A tryptophan on a beta strand is the landmark of this site on profilin, an actin-binding protein, from Entamoeba invadens. Aliphatic side chains and tyrosines surround it, with polar residues at the rim. The binder is a helical miniprotein of 75 residues. Every structure and effect described here is a prediction, and none comes from a binding measurement.

Target sequence: MAWEQYVDSFLLGCEKGNGGAIVGYDGLVWSCFSNANFGLTQEEAKTLAKSAAGNIENLKTVDLIVGGKKFEITHVDTEKNCATAKHEDGGLSMYKTKKTLVIGFYANNNTTPEQNAEATYHCAKYMLDLDY

Starting binder: GKAEEEKELRKQVEQQYKNNAEVYKEYGVNSADELFEKVKEMAKSPSVKKEMAKVEGNPVLFMMFIPPLVIKYLQ

Backbone model:
Amino acid sequence: MAWEQYVDSFLLGCEKGNGGAIVGYDGLVWSCFSNANFGLTQEEAKTLAKSAAGNIENLKTVDLIVGGKKFEITHVDTEKNCATAKHEDGGLSMYKTKKTLVIGFYANNNTTPEQNAEATYHCAKYMLDLDY
Amino acid sequence: GKAEEEKELRKQVEQQYKNNAEVYKEYGVNSADELFEKVKEMAKSPSVKKEMAKVEGNPVLFMMFIPPLVIKYLQ
Repeated sequence: MAWEQYVDSFLLGCEKGNGGAIVGYDGLVWSCFSNANFGLTQEEAKTLAKSAAGNIENLKTVDLIVGGKKFEITHVDTEKNCATAKHEDGGLSMYKTKKTLVIGFYANNNTTPEQNAEATYHCAKYMLDLDY
Repeated sequence: GKAEEEKELRKQVEQQYKNNAEVYKEYGVNSADELFEKVKEMAKSPSVKKEMAKVEGNPVLFMMFIPPLVIKYLQ
């Protein structure tokens, strides 16, 4: 699988309904983008990163707000440092790296939860391999 | 060309400053124009050039790493 295809798709937002963010635990926004249908904001991404900073399980105790909408946690894996959440017509995956939370989301398109999680993981894995 | 690449870099740096102005101000960078000059200085660094090689020359991936790289450069 071409790593570049996943990162380019994720970072450039080229599939309708997809978007994402990469935000440092210190609040530094490395990247934040989304399409007009869903609208993850920088402030929302910062809030998610701060909540996850100490432990991915902390996401269970906060309101997960993306595009002004509340998402419900569906799974948390402390060993893999990841979590997933869903809203009525979409979802998101979150993976912790050494310095950041990598967030991928999808809505109202051909993307499945599994495809979103895989793309988000590959971005996070790429960063972990660079010691970030 | 080079002019178009610089124009694109300036747009990205302006967005990065908007996203992170409070942080950059703590490091003495008080405008997007100042950040742009620091990014150009940073881009000449041998360590930054080595990091760019790791991303296989993908300019989109490089733009993503500008905030952490420039903060490290400013320290």

That tryptophan is the target's Trp30. In the starting model, binder helix 4 lays Phe65 and Pro68 against it, helix 1 runs past the target's Leu28 and Val29, and helix 3 reaches the target's Leu130 and Tyr132. Each variant applies several swaps to the parent, the best design so far. Swaps always refer to the binder.

## Variant 1: positions 51, 58 and 68

E51V+N58H+P68V ranks far worse than the starting design. In the parent, Glu51 on helix 3 hydrogen-bonds to target Tyr132, Pro68 rests on target Leu28 and Trp30, and loop residue Asn58 has no stable partner. Valine can supply neither that hydrogen bond nor proline's ring, but the variant has no reliable docked model to show which loss matters.

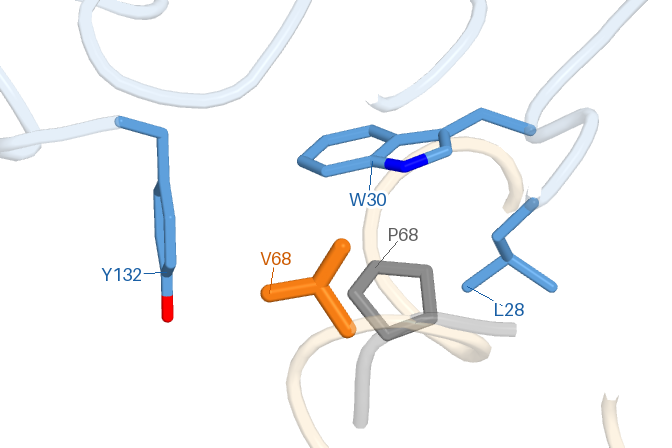
P68V near target Leu28, Trp30 and Tyr132, with the old side chain gray, the new one orange and target residues blue. Dashes in these pictures mark polar contacts in a single prediction; the text goes by what most predictions agree on, which may be fewer bonds.

## Variant 2: positions 12, 20, 55 and 68

Predicted affinity decreases sharply with Q12S+N20F+V55Y+P68I, and the binder cannot be placed with confidence. The parent's Asn20, on helix 1, lies on target Leu28 and Val29 and hydrogen-bonds to the Val29 backbone. Phenylalanine is bulkier and cannot make that bond. Gln12 and Val55 offer little contact to lose, so positions 20 and 68 are the likelier causes.

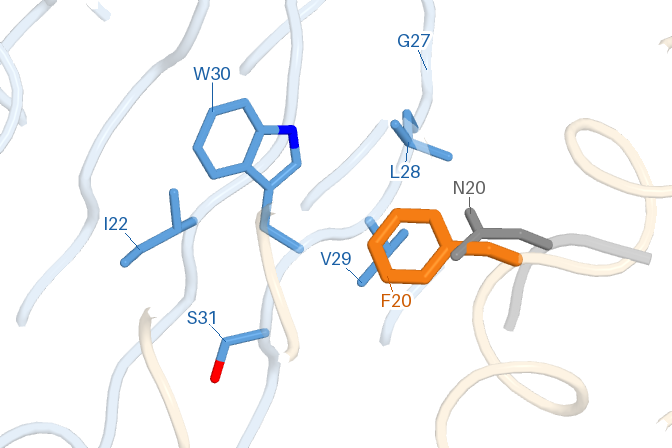
N20F, overlaid on the parent's pose, beside target Leu28, Val29 and Trp30.

## Variant 3: positions 20, 51, 58 and 65

N20T+E51Y+N58D+F65W is expected to be a much weaker binder. Its docking is uncertain, so explanations are tentative. Threonine may be too short to reproduce Asn20's backbone bond, and tryptophan may crowd the space Phe65 fills against target Trp30, Leu130 and Tyr132. Glu51's bonding carboxylate is removed too.

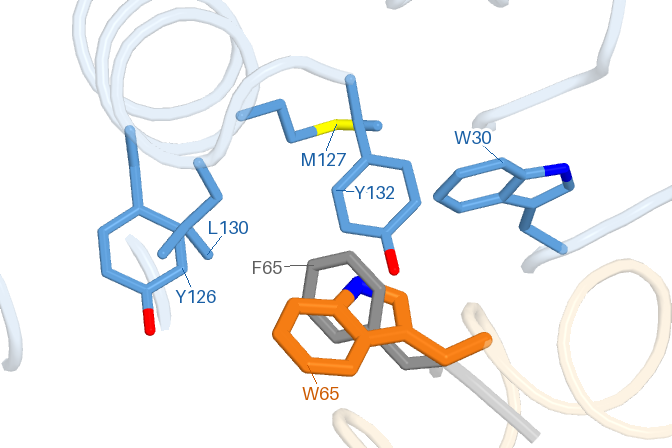
F65W, overlaid on the parent's pose, among target Trp30, Leu130 and Tyr132.

## Variant 4: positions 12 and 65

Q12V+F65L is predicted to improve binding and becomes the parent. On helix 1, Val12 touches target Trp3, where glutamine had no lasting contact. Leu65 keeps target Trp30 and Tyr132 but gives up Leu130. Nearby, binder Val60 gains target Val7, while binder Leu61 leaves target Leu11. A smaller side chain may let helix 4 settle differently, although either swap could supply the benefit.

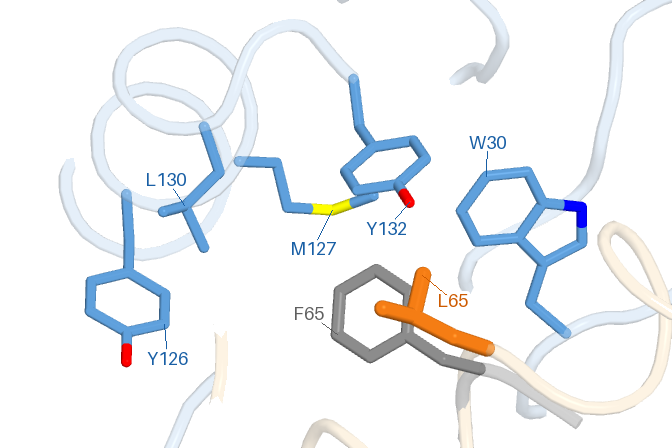
F65L with target Trp30, Leu130 and Tyr132.

## Variant 5: positions 12 and 64

V12S+M64L ranks about level with the parent, which stays. Ser12 only grazes target Trp3. On helix 4, Leu64 touches target Ile22 as well as Trp30, the one partner Met64 has in this parent. A small loss may offset a small gain, or neither may matter much.

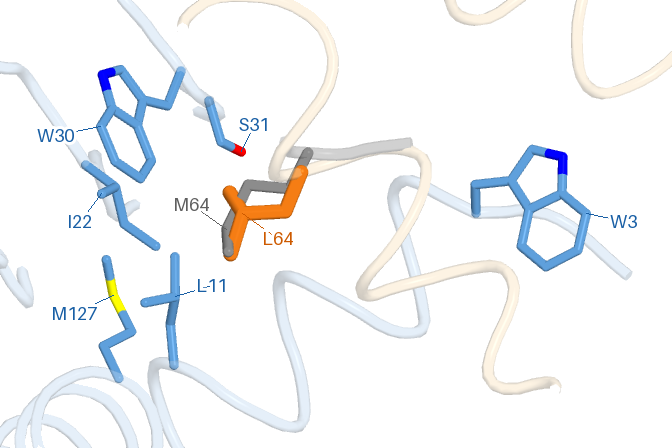
M64L near target Ile22 and Trp30.

## Variant 6: positions 16 and 68

By the score, Q16I+P68I is greatly inferior. Position 16, on helix 1, makes no persistent contact before or after. Ile68 retains target Trp30 but loses Leu28, the binder shifts, and its Val60 leaves target Val7. Proline's compact ring probably suits the Leu28 and Trp30 surface, and may also shape helix 4.

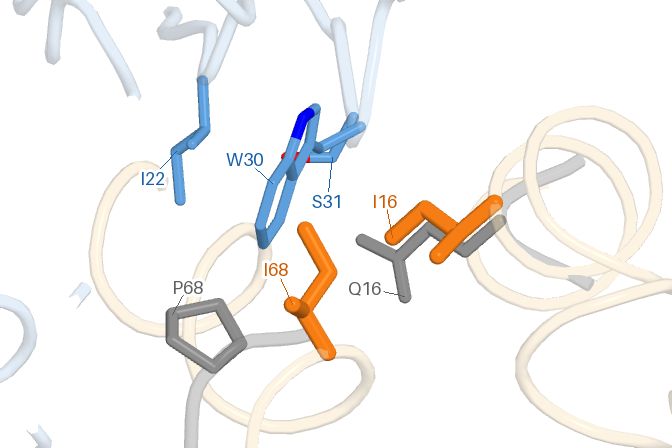
P68I and Q16I near target Ile22, Trp30 and Ser31, with the parent overlaid on the new pose.

## Variant 7: positions 20, 46, 52 and 68

N20F+P46E+M52F+P68V is predicted to impair binding severely, and no dependable complex emerges. Pro46 in a loop and Met52 on helix 3 have no stable target partners, though replacing them could disturb the fold. As in variant 2, the binder gives up both residues that flank target Leu28, Asn20 and Pro68.

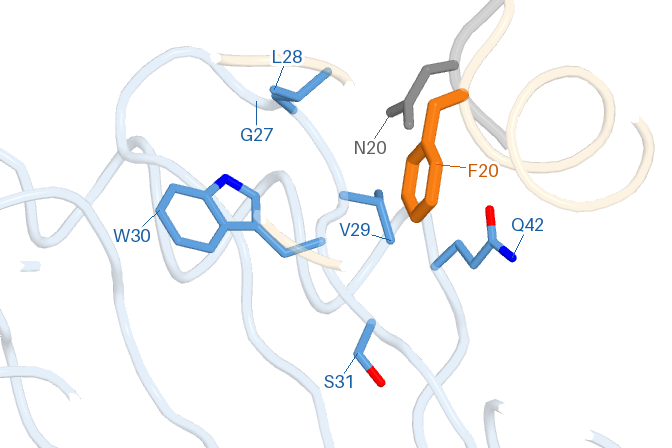
N20F, overlaid on the parent's pose, near target Leu28, Val29 and Gln42.

## Variant 8: positions 22, 54 and 64

With E22D+K54R+M64L, predicted affinity increases, making this the new parent. Lys54 on helix 3 only brushed target Leu130, whereas Arg54 hydrogen-bonds to its backbone, a natural role for a long hydrogen-bond donor. Leu64 again adds target Ile22, and binder Asp22 has no steady contact. Binder Gln16 also bonds to the target's Trp30 backbone, and binder Val60 meets target Phe10. Since M64L brought no net gain in variant 5, arginine is a plausible contributor, though it is not isolated.

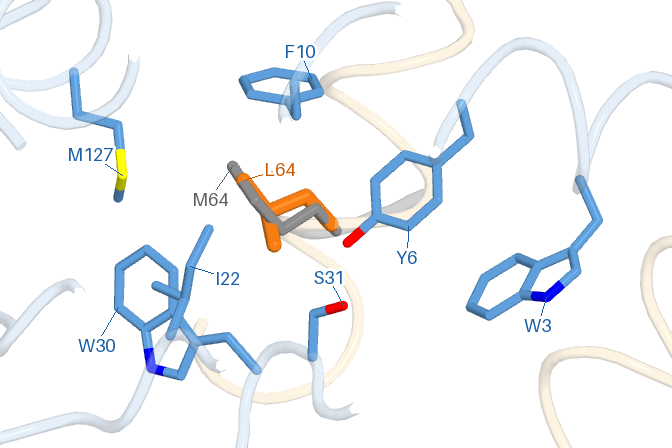
M64L among target Trp3, Phe10, Ile22 and Trp30.

## Variant 9: positions 15 and 54

Q15E+R54E ranks worse. Glu54 still leans on target Leu130, but a carboxylate cannot donate arginine's hydrogen bond. On helix 1, Gln15 merely skimmed target Gln42, while Glu15 sits near the like charge of target Glu4. Both the lost bond and the repulsion could contribute.

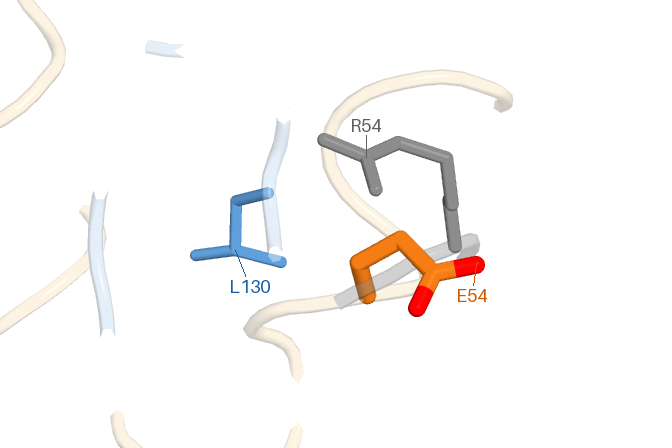
R54E beside target Leu130, with the parent overlaid on the new pose.

## Variant 10: positions 20, 54 and 58

A large drop in predicted affinity follows N20A+R54V+N58F, with no trustworthy placement. In this parent, all three original residues hydrogen-bond to the target: Asn20 to the Val29 backbone, Arg54 to the Leu130 backbone and Asn58 to Tyr126. None of the nonpolar replacements can do so, which probably explains the decline.

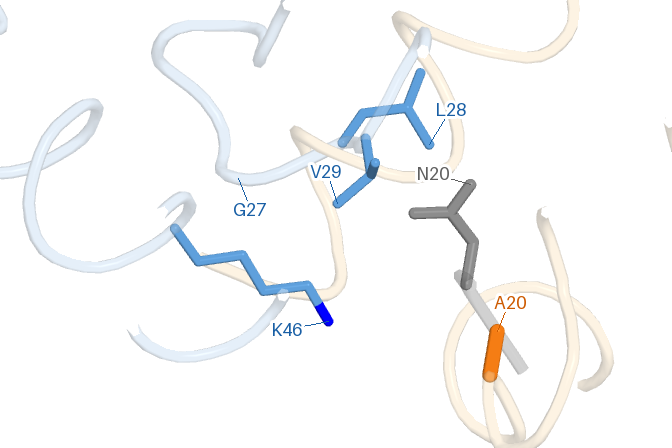
N20A, overlaid on the parent's pose, near target Leu28, Val29 and Lys46.

## Variant 11: positions 12 and 35

V12S+L35Y leaves predicted binding essentially unchanged and is not kept. Ser12 preserves valine's contact with target Trp3 and adds a bond to its backbone, while binder Pro59 also reaches Trp3. However, binder Gln16 loses its bond to target Trp30, so the effects may cancel. Position 35, on helix 2, engages the target as neither leucine nor tyrosine.

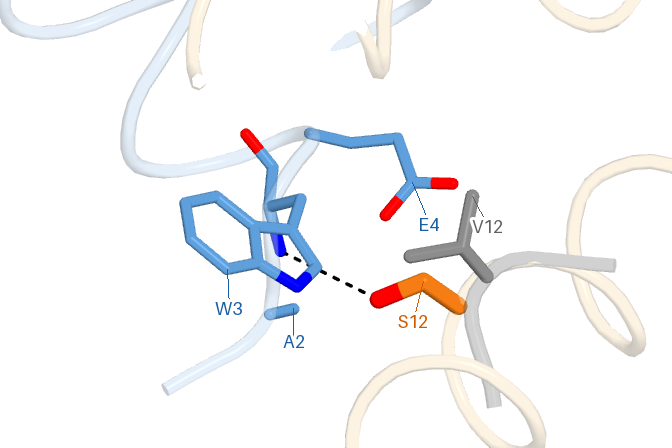
V12S beside target Ala2, Trp3 and Glu4.

## Variant 12: positions 12, 51 and 64

V12A+E51K+L64M is far inferior by the score and yields no convincing complex. Alanine offers target Trp3 less surface than valine, lysine reverses the charge of a residue bonded to target Tyr132, and methionine replaces the leucine on target Ile22 and Trp30. Since position 12 tolerates a small serine, the other two swaps look more suspect.

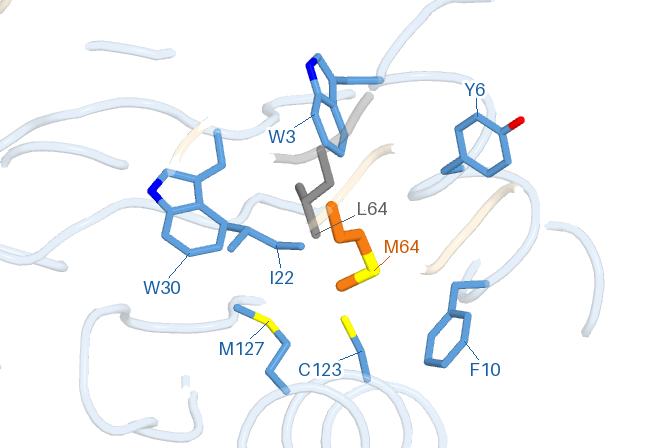
L64M among target Trp3, Ile22, Trp30 and Met127.

## Variant 13: positions 64 and 65

L64M+L65F, which restores both starting residues, is expected to be a weaker binder. Phe65 spreads beyond target Trp30 and Tyr132 to Tyr126, Met127 and Leu130. Met64 keeps target Ile22 but trades Trp30 for Leu11 and Ser31. Meanwhile, binder Gln16 and Asn58 lose their hydrogen bonds, and Val60 leaves target Phe10. The longer side chains seem to win local contact at their neighbours' expense.

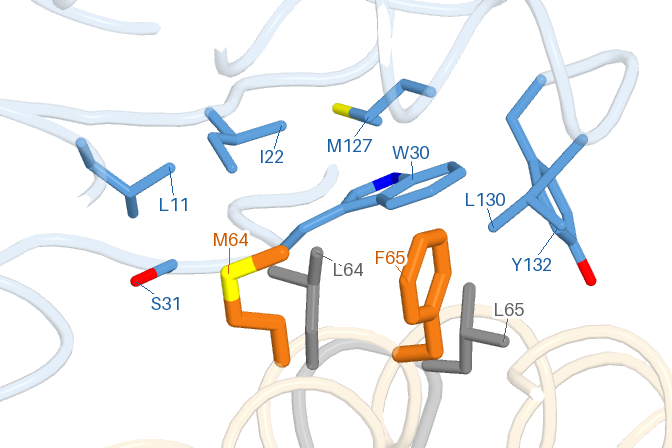
L64M and L65F with target Ile22, Trp30, Leu130 and Tyr132.

## Variant 14: positions 12, 35, 47 and 71

V12S+L35Y+S47K+I71V is superior by the score and takes over as parent. Ser12 barely meets target Trp3, and neither Tyr35 nor loop residue Lys47 has a steady partner. On helix 4, Val71 keeps isoleucine's contact with target Leu28. Binder Val23 now joins it there, and Leu64 reaches target Trp3, although Gln16 and Glu51 lose their hydrogen bonds.

The first two swaps were neutral together in variant 11, which points toward S47K, I71V or the combination. The smaller valine may allow a closer fit around target Leu28.

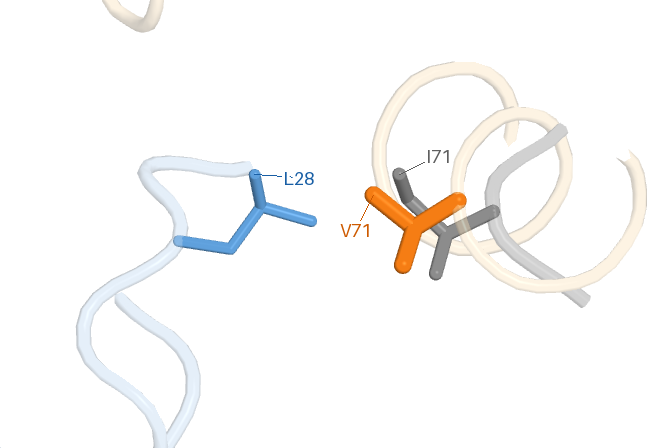
I71V against target Leu28.

## Variant 15: positions 11, 24, 63 and 64

K11E+Y24F+M63V+L64P ranks much worse. Leu64 spans target Trp3, Ile22, Trp30 and Met127. Pro64 keeps only Ile22 of these, meeting Tyr6 and Ser31 instead as the binder shifts. Proline has less reach and may distort the helix. The other changes look milder: Val63 still touches target Trp3, Phe24 loses a glancing contact with target Leu28, and position 11 remains unengaged.

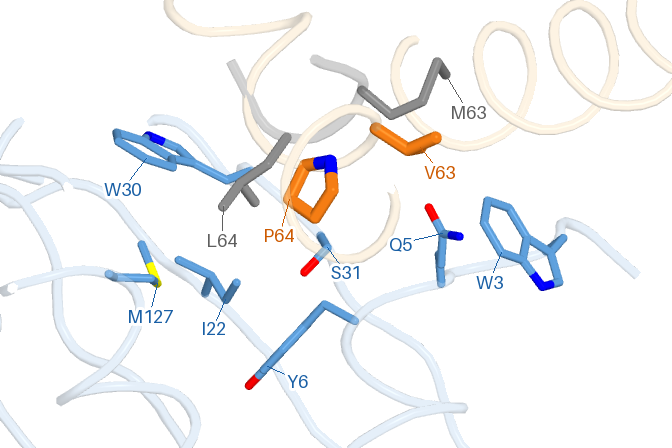
L64P and M63V near target Trp3, Tyr6, Ile22 and Trp30.

## Variant 16: positions 15, 19 and 64

Q15E+N19Q+L64M is predicted to impair binding. On helix 1, Gln19 stays against target Val29 and Gln42 but loses asparagine's hydrogen bond to Gln42, while its backbone bonds to target Lys46. Met64 gives up target Trp3 and Met127, and position 15 remains marginal. Other contacts rearrange: binder Glu51 regains its bond to target Tyr132, but Leu61 and Pro67 leave target Leu130 and Trp30, respectively. Looser packing along helix 4 may outweigh the gains.

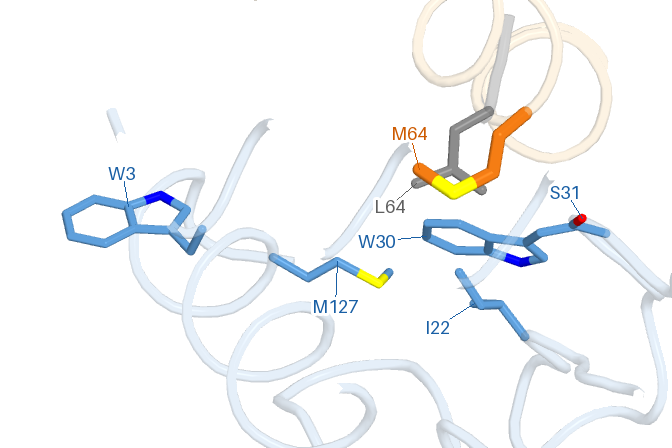
L64M with target Trp3, Ile22, Trp30 and Met127.

## Variant 17: positions 58, 60, 65 and 68

Predicted affinity decreases steeply for N58R+V60L+L65D+P68L, whose binding mode is unresolved. The swaps remove the asparagine bonded to target Tyr126, enlarge the valine on target Trp3 and Tyr6, and replace Pro68. Asp65 also puts a charge where leucine met target Trp30 and Tyr132, which would be costly to bury.

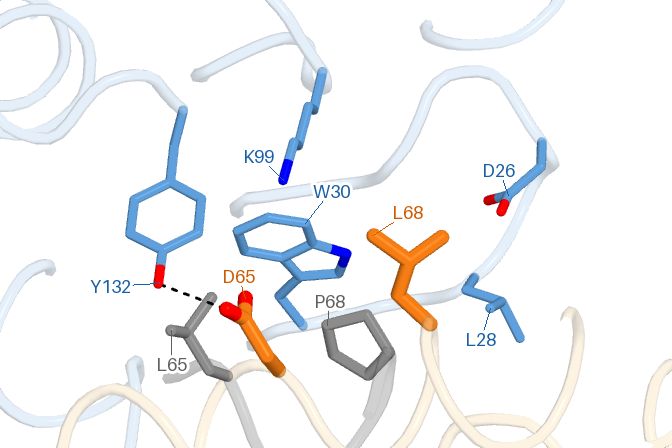
P68L and L65D near target Leu28, Trp30 and Tyr132.

## What the target wants

Variant 14 is the best design overall. It carries Q12S+E22D+L35Y+S47K+K54R+M64L+F65L+I71V, ranks far better than the start, and has a confidently predicted interface.

Final binder: GKAEEEKELRKSVEQQYKNNADVYKEYGVNSADEYFEKVKEMAKSPKVKKEMARVEGNPVLFMLLIPPLVVKYLQ

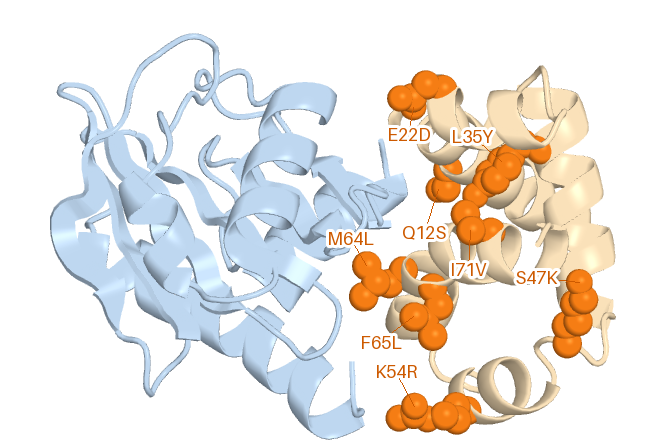
The final complex, with the target pale blue, the binder pale orange and side chains that differ from the start as orange spheres.

The predictions favor a compact, nonpolar face on binder helix 4. Leu64, Leu65, Pro67 and Pro68 surround target Trp30. Val60 and Met63 cover target Trp3, Leu61 meets target Leu130 and Tyr132, and Val71 joins Val23 of helix 1 on target Leu28. The leucine pair at 64 and 65 ranks above methionine and phenylalanine, even though phenylalanine touches more of the target.

Around this core, the models favor polar side chains that reach specific target partners: Asn19 to Gln42, Asn20 to the Val29 backbone, Arg54 to the Leu130 backbone and Asn58 to Tyr126. Position 12 accepts valine or serine, and Glu51's hydrogen bond appears dispensable.

The predictions argue most against replacing Asn20, Asn58 or Pro68. Every variant that does so ranks far worse, although always with other swaps present. They also disfavor proline at 64, charge or extra bulk at 65, and glutamate at 15 or 54, with the same caveat. Acidic residues on helix 1 deserve care generally, since even the final binder leaves its Asp22 close to the target's Glu43.